The target is the copper chaperone CopZ from Clostridium.

Target sequence: MEKIHYEVSGIINSDRKTKIKNSLDKIGGVQKVEVDVARGTVDVNFNTPATSEVIEQSIEKQGCIILN

Starting binder sequence: SLEERDKRASRRTLRKFVKLYRKAVRKVRRKKKKGKITEKEIRKILKKTKKKVDKKAKKELKKIKVKKVRRKFKKLVKLLFKDHLEEALQVLQ

This is the structural model for those sequences.
């Protein structure tokens, strides 16, 4: 089980949160997704076949910028 | 590869733009805390930062060669302004 914490620009409202969460939930191996609008964070628990690269690409596809 | 180099340069520059816009939003929040601020004043603050960002973005685009990276960079620069303006306007709610 791998865990990554992302600090993200672009989680501006609950609609954007939902799109990010749904995009990440579709990735095979993603177990848990927590999106915090107020703090601008995304926390992901995952196993293979999911990778950090695929998760990051999915976040960026939603118009977000990963800060850390 | 050229694409990966361009992606890294793009991300680094966009992170700098995020910092500039966040500074502008903090300025709006400080002014709201000290007194009234209008929508017009909020837009003026954000547009001032947008001018700085757009000038820097033009310079960066000269360095980014891969077409799809250039398109994504342009789109994200526009979205950064829109998103941070929306965030700043929330002080009026």

Every structure and every change in binding described here is a computed prediction, not a measurement.

## Candidate 1: Asp83→Glu

Is Asp83→Glu, in the binder's third helix, expected to make a better binder?

Prediction: No, a far worse one. In the starting design, Asp83 rests against the target's Ile12 and forms a salt bridge with its Arg16. Glutamate keeps the charge and adds a methylene group, but the binder can no longer be placed reliably, so there are no new contacts to explain the loss. The starting design remains the parent sequence.

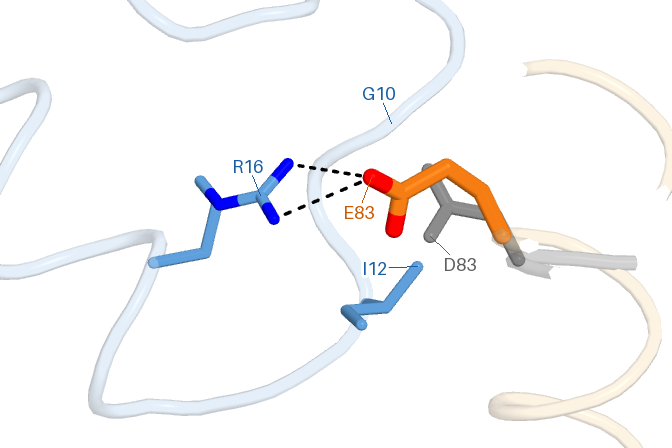
Asp83→Glu, with the old side chain in gray, the new one in orange, and target Gly10, Ile12 and Arg16 in blue. Each close-up shows one of several predicted models, with close polar atoms joined by dashes; only those that persist from model to model count as bonds in the text.

## Candidate 2: Asp83→Asn

Does Asp83→Asn make the modelled binder stick better to the target?

Prediction: Yes, predicted binding improves greatly. The neutral amide leaves target Ile12 and Arg16 to lie against Gly10 and hydrogen-bond to the backbone of Gly63. Unlike aspartate, asparagine can donate a hydrogen bond, which may suit these target loops.

The binder also shifts. Its Arg11 trades a salt bridge with target Glu60 for contact with Asn68, and its Arg15 moves its hydrogen bond from the backbone of target Ile66 to that of Leu67. Binder Leu76 settles against target Ile65 as binder Leu14 draws away. This becomes the parent sequence.

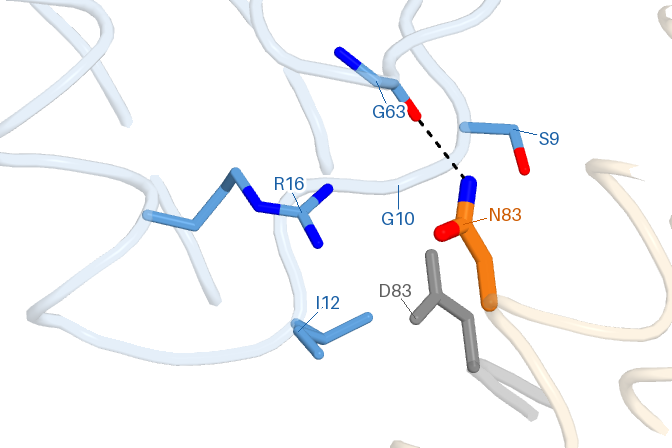
Asp83→Asn beside target Ser9, Gly10, Ile12, Arg16 and Gly63.

## Candidate 3: Glu87→Asp

Does Glu87→Asp, in the binder's third helix, damage the modelled interface?

Prediction: No, binding is expected to hold. Both acids lie against target Ile12, so this contact does not seem to need the extra reach of glutamate. The parent sequence keeps Glu87.

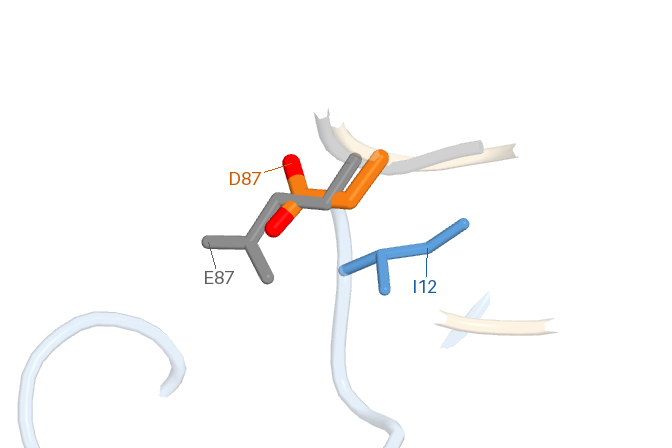
Glu87→Asp beside target Ile12.

## Candidate 4: Arg11→Glu

Is Arg11→Glu, in the binder's first helix, expected to make a better binder?

Prediction: No, a far worse one. Arg11 lies against target Asn68 and hydrogen-bonds to its backbone, whereas glutamate only grazes Leu67 and Asn68. Farther away, binder Gln90 loses its hydrogen bonds to target Asn13 and the Ile12 backbone. A shorter, negative side chain may cover this end of the target poorly. Arg11 stays.

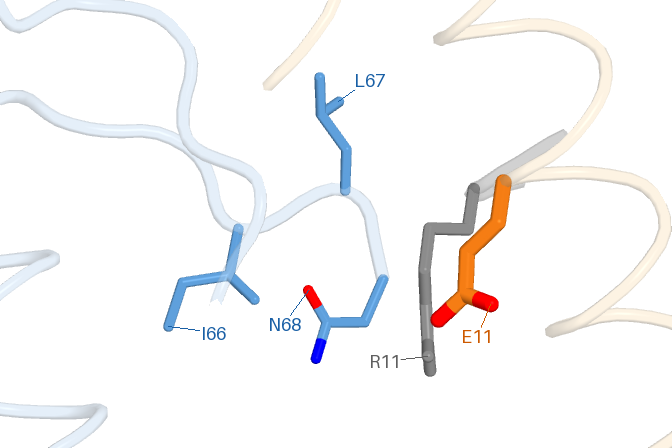
Arg11→Glu beside target Ile66, Leu67 and Asn68.

## Candidate 5: Arg15→Asn and Leu79→Tyr

Do Arg15→Asn in the first helix and Leu79→Tyr in the third make the modelled binder stick better?

Prediction: No, predicted binding is much worse. In the parent sequence, Arg15 forms a salt bridge with target Glu7, lies along Leu67 and hydrogen-bonds to its backbone. Binder Leu79 covers target Gly63 and Ile65. With both replaced, no dependable bound arrangement emerges, and neither change can be blamed alone. Both are dropped.

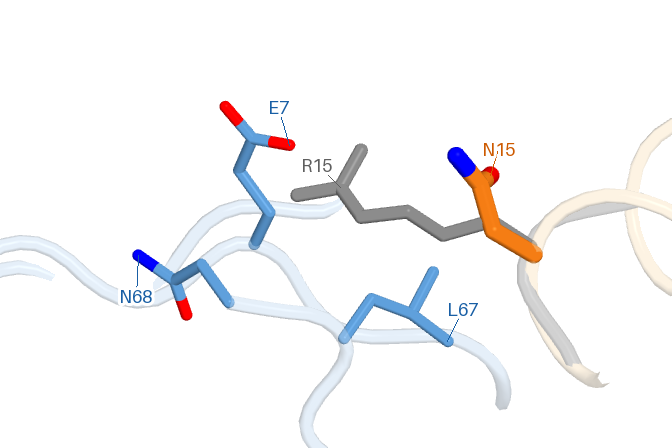
Arg15→Asn, overlaid on the parent's pose, beside target Glu7, Leu67 and Asn68.

## Candidate 6: Arg15→Leu and Leu79→Ser

Do the binder changes Arg15→Leu and Leu79→Ser damage the modelled interface?

Prediction: Yes, binding is expected to suffer badly. Again the binder's placement is uncertain. Leucine cannot reproduce arginine's polar bonds to target Glu7 and Leu67, and serine offers little nonpolar surface to Gly63 and Ile65. Either loss, or both, could be responsible. The parent sequence is unchanged.

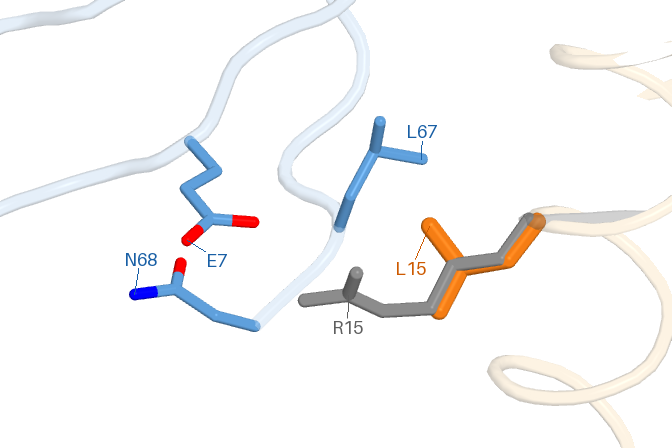
Arg15→Leu, overlaid on the parent's pose, beside target Glu7, Leu67 and Asn68.

## Candidate 7: Asn83→Gln

Is Asn83→Gln expected to make this a better binder?

Prediction: No, a far worse one. Glutamine keeps the contact with target Gly10 and the hydrogen bond to the Gly63 backbone, and adds a hydrogen bond to Ser9. However, binder Leu79 loses touch with target Gly63. The longer amide may disturb the neighbouring packing, at a cost the added bond does not repay. Asn83 stays.

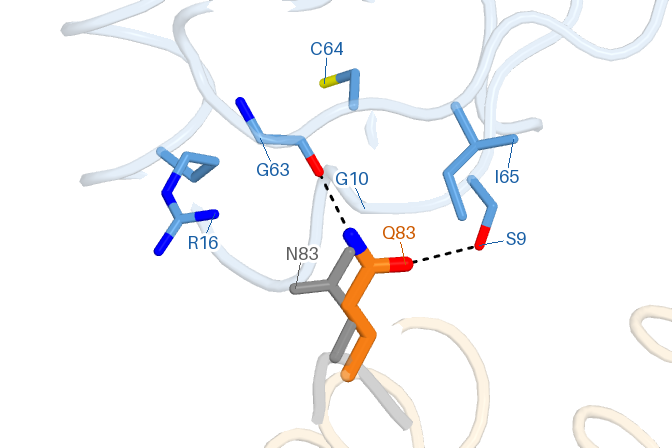
Asn83→Gln beside target Ser9, Gly10, Arg16, Gly63, Cys64 and Ile65.

## Candidate 8: His84→Leu

Does His84→Leu, in the third helix, make the modelled binder stick better?

Prediction: No, predicted binding is worse. Histidine and leucine each just brush target Ser9, so the contacts do not explain the decline. The change is dropped.

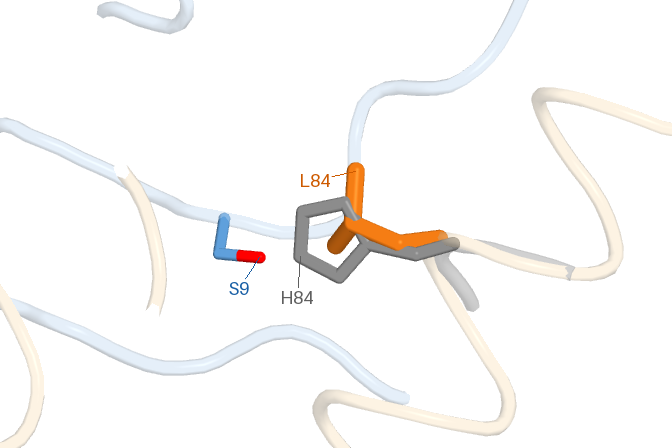
His84→Leu beside target Ser9.

## Candidate 9: Leu76→Asn and His84→Phe

Do Leu76→Asn and His84→Phe, both in the binder's third helix, damage the modelled interface?

Prediction: No, binding is expected to benefit. The polar Asn76 sits against target Ile65, as leucine does, and binder Phe84 skims target Ser9, as histidine does. These contacts offer no clear reason for the gain, and this candidate alone cannot separate the two changes. Both enter the parent sequence.

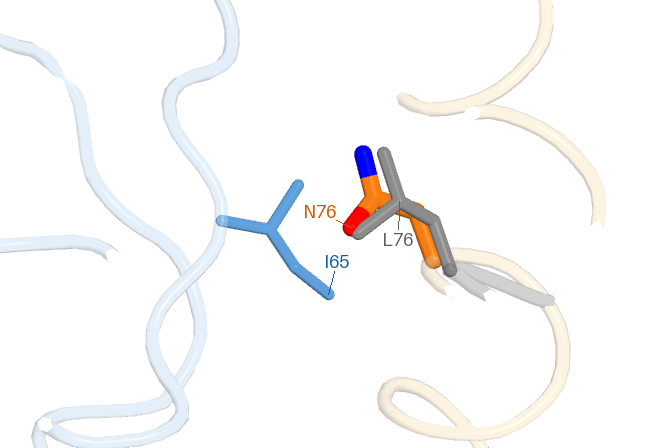
Leu76→Asn beside target Ile65.

## Candidate 10: Arg15→Glu and Asn76→Gln

Are Arg15→Glu and Asn76→Gln expected to make this a better binder?

Prediction: No, a worse one. Glutamate gives up arginine's packing and backbone hydrogen bond with target Leu67, and brings a negative charge close to target Glu7. Binder Gln76 keeps the contact with target Ile65. Repulsion and lost contacts at position 15 are a plausible cause, although the longer amide may contribute. Neither change is kept.

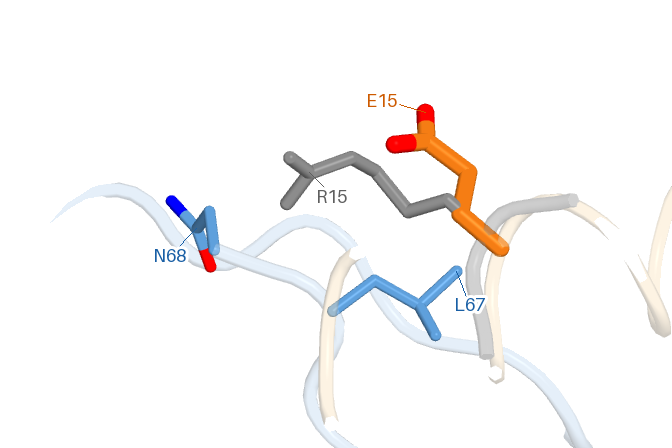
Arg15→Glu beside target Leu67 and Asn68.

## Candidate 11: Phe81→His

Does Phe81→His, in the third helix, make the modelled binder stick better?

Prediction: No, predicted binding stays roughly where it is. Neither ring makes a lasting contact with the target, which probably explains why the swap matters so little. The parent sequence keeps Phe81.

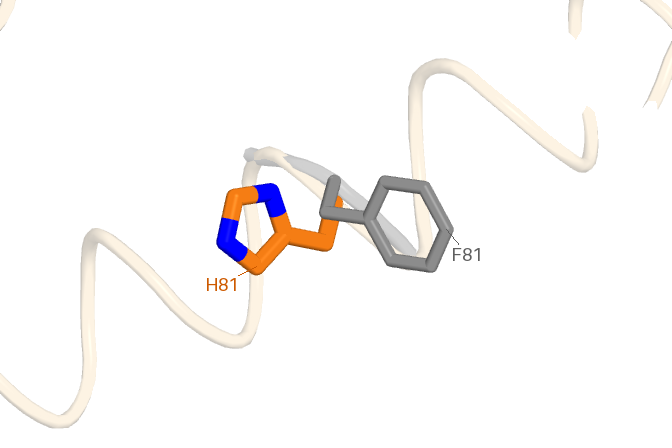
Phe81→His, with no target residue near enough to be drawn.

## Candidate 12: Phe84→His

Does the binder reversion Phe84→His damage the modelled interface?

Prediction: No, binding is expected to hold. Either ring makes only glancing contact with target Ser9. Because this candidate restores histidine while keeping binder Asn76, it points to Leu76→Asn as the main source of the gain in candidate 9. The parent sequence retains Phe84.

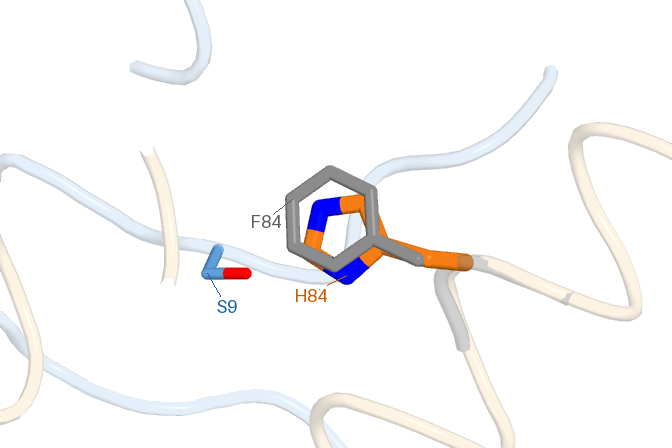
Phe84→His beside target Ser9.

## Candidate 13: Leu80→Met

Is Leu80→Met, in the binder's third helix, expected to make a better binder?

Prediction: No, it comes out about the same. Methionine rests on target Ile65 just as leucine does, suggesting that either medium-sized hydrophobic side chain can cover this spot. Leu80 stays.

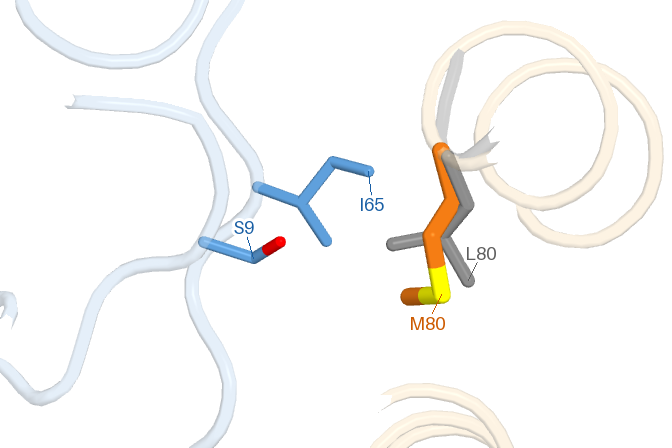
Leu80→Met beside target Ser9 and Ile65.

## Candidate 14: Val18→Tyr

Does Val18→Tyr, in the first helix, make the modelled binder stick better?

Prediction: No, predicted binding is worse. Valine sits against target Leu67. Tyrosine keeps that contact and also reaches Ser9, while binder Arg15 gains a salt bridge with target Glu7. These additions do not account for the decline, though the large ring may fit awkwardly where a compact side chain suffices. Val18 stays.

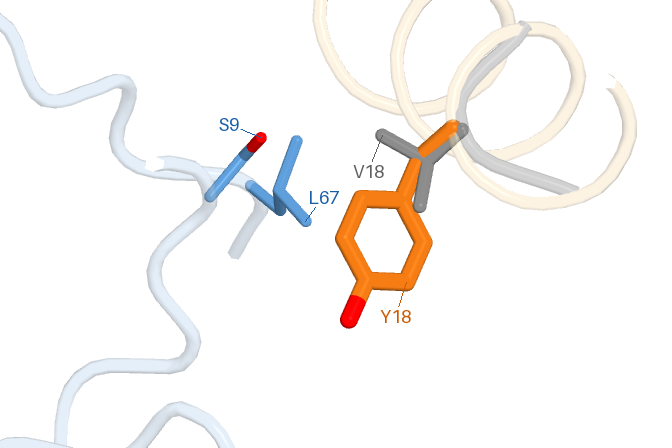
Val18→Tyr beside target Ser9 and Leu67.

## Candidate 15: Asn83→Asp

Does the binder reversion Asn83→Asp damage the modelled interface?

Prediction: Yes, binding is expected to suffer. Aspartate loses the hydrogen bond to the target's Gly63 backbone and scarcely meets Gly10 or Gly63. Binder Glu86 loses its hold on target Ile12 and Arg16, while binder Arg11 trades packing against target Asn68 for Ile66 and salt bridges with Glu56 and Glu60. This supports the inference that position 83 needs a short hydrogen-bond donor. Asn83 stays.

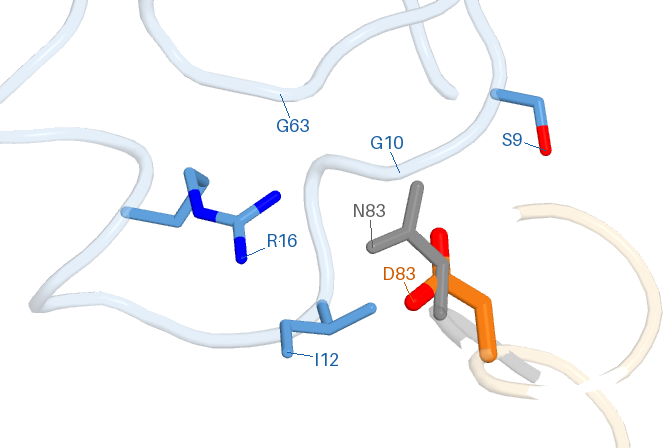
Asn83→Asp beside target Ser9, Gly10, Ile12, Arg16 and Gly63.

## Candidate 16: Leu14→Tyr

Is Leu14→Tyr, in the binder's first helix, expected to make a better binder?

Prediction: No, it makes little difference. Leucine only grazes target Ile65 and Leu67, whereas tyrosine lies against Ile65. Binder Arg11 also gains a salt bridge with target Glu56 and contact with Ile66. The extra contacts bring no clear predicted benefit, and Leu14 stays.

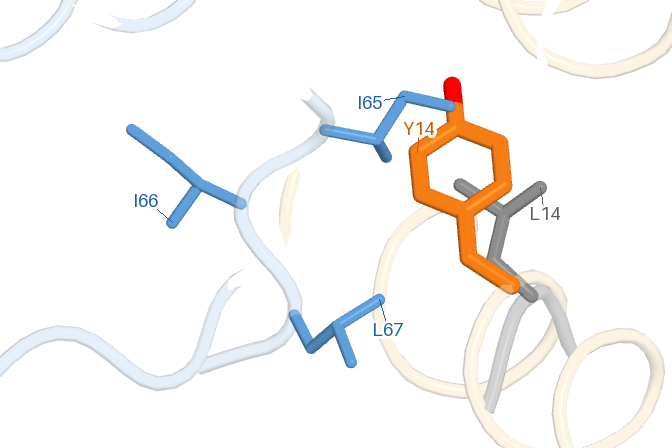
Leu14→Tyr beside target Ile65, Ile66 and Leu67.

## Candidate 17: Glu86→Asp

Does Glu86→Asp, in the third helix, make the modelled binder stick better?

Prediction: No, predicted binding stays roughly level. Glutamate leans on target Ile12 and forms a salt bridge with Arg16. The shorter aspartate loses the bridge and hardly reaches Ile12, so those contacts appear dispensable. The parent sequence keeps Glu86.

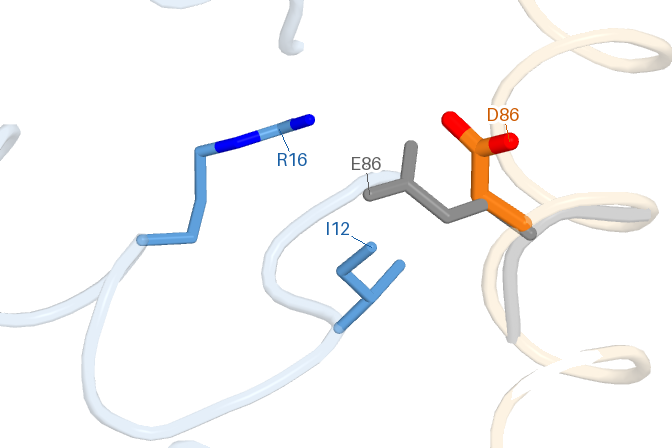
Glu86→Asp beside target Ile12 and Arg16.

## Candidate 18: Arg11→Phe

Does the binder change Arg11→Phe damage the modelled interface?

Prediction: No, binding is expected to hold. Phenylalanine loses arginine's hydrogen bond to the backbone of target Asn68 but still covers Leu67 and Asn68. Taken with Arg11→Glu, this suggests that covering the surface matters more here than a positive charge. Arg11 stays.

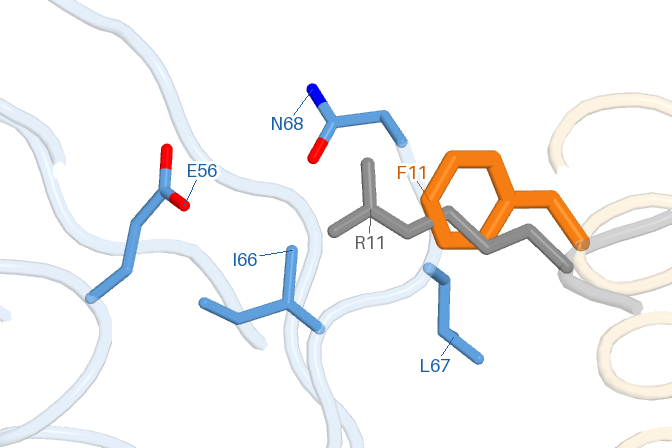
Arg11→Phe beside target Glu56, Ile66, Leu67 and Asn68.

## Candidate 19: Arg15→His and Val18→Phe

Are Arg15→His and Val18→Phe expected to make this a better binder?

Prediction: No, a worse one. Histidine still lies against target Leu67 but loses the backbone hydrogen bond, and phenylalanine reaches Ser9 as well as Leu67. Binder Lys7 and Arg11 gain salt bridges with target Glu56, and Arg11 shifts its packing from target Asn68 to Ile66. The lost hydrogen bond or the bulky ring, recalling Val18→Tyr, could be responsible. Neither change is kept.

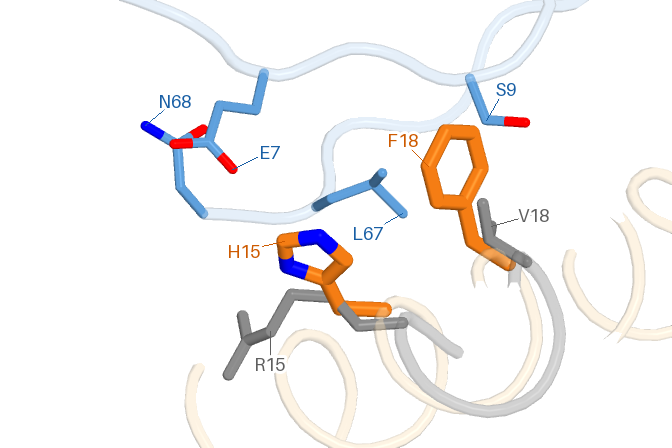
Arg15→His and Val18→Phe beside target Glu7, Ser9, Leu67 and Asn68.

## What the predictions favor

The best design overall is candidate 9, which carries Leu76→Asn, Asp83→Asn and His84→Phe. It is predicted to bind far better than the starting design, and its interface is modelled with confidence.

Final binder sequence: SLEERDKRASRRTLRKFVKLYRKAVRKVRRKKKKGKITEKEIRKILKKTKKKVDKKAKKELKKIKVKKVRRKFKKNVKLLFKNFLEEALQVLQ

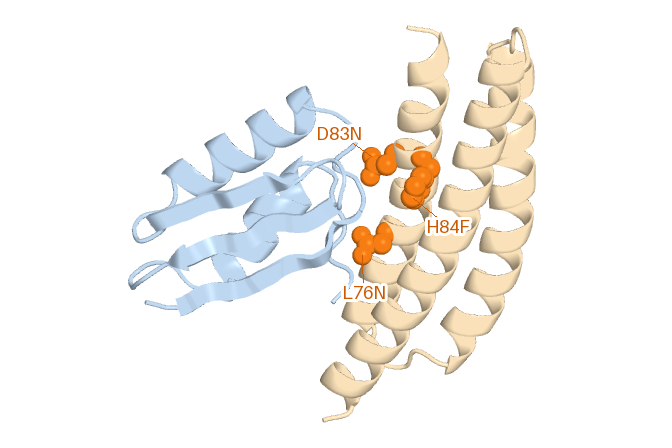
The whole final complex, with the target in pale blue, the binder in pale orange, and the side chains that differ from the start as orange spheres.

In the binder's third helix, the predictions most clearly favor asparagine at position 83, a short, neutral amide that meets target Gly10 and hydrogen-bonds to the Gly63 backbone. Binder Asn76, Leu79 and Leu80 gather around target Ile65. Asparagine is favored over leucine at 76 for reasons the contacts do not reveal, and leucine or methionine serves at 80. Binder Glu86 and Glu87, beside target Ile12, each tolerate shortening. Binder Lys72 pairs with target Glu60, and binder Gln90 hydrogen-bonds to target Ile12 and Asn13, but neither position is varied.

In the first helix, the predictions favor covering target Leu67 and Asn68, with a large side chain such as arginine or phenylalanine at binder position 11, arginine at 15 and compact valine at 18. The case for binder Arg15 and Leu79 is less certain, since they are only replaced in paired changes.

The predictions argue against an acid or a longer amide at binder position 83, glutamate at 11 and probably 15, a large aromatic ring at 18, and leucine at 84. Extra contacts alone do not ensure better predicted binding, and the favored side chains appear to be those that fit the target's loops without disturbing their neighbours.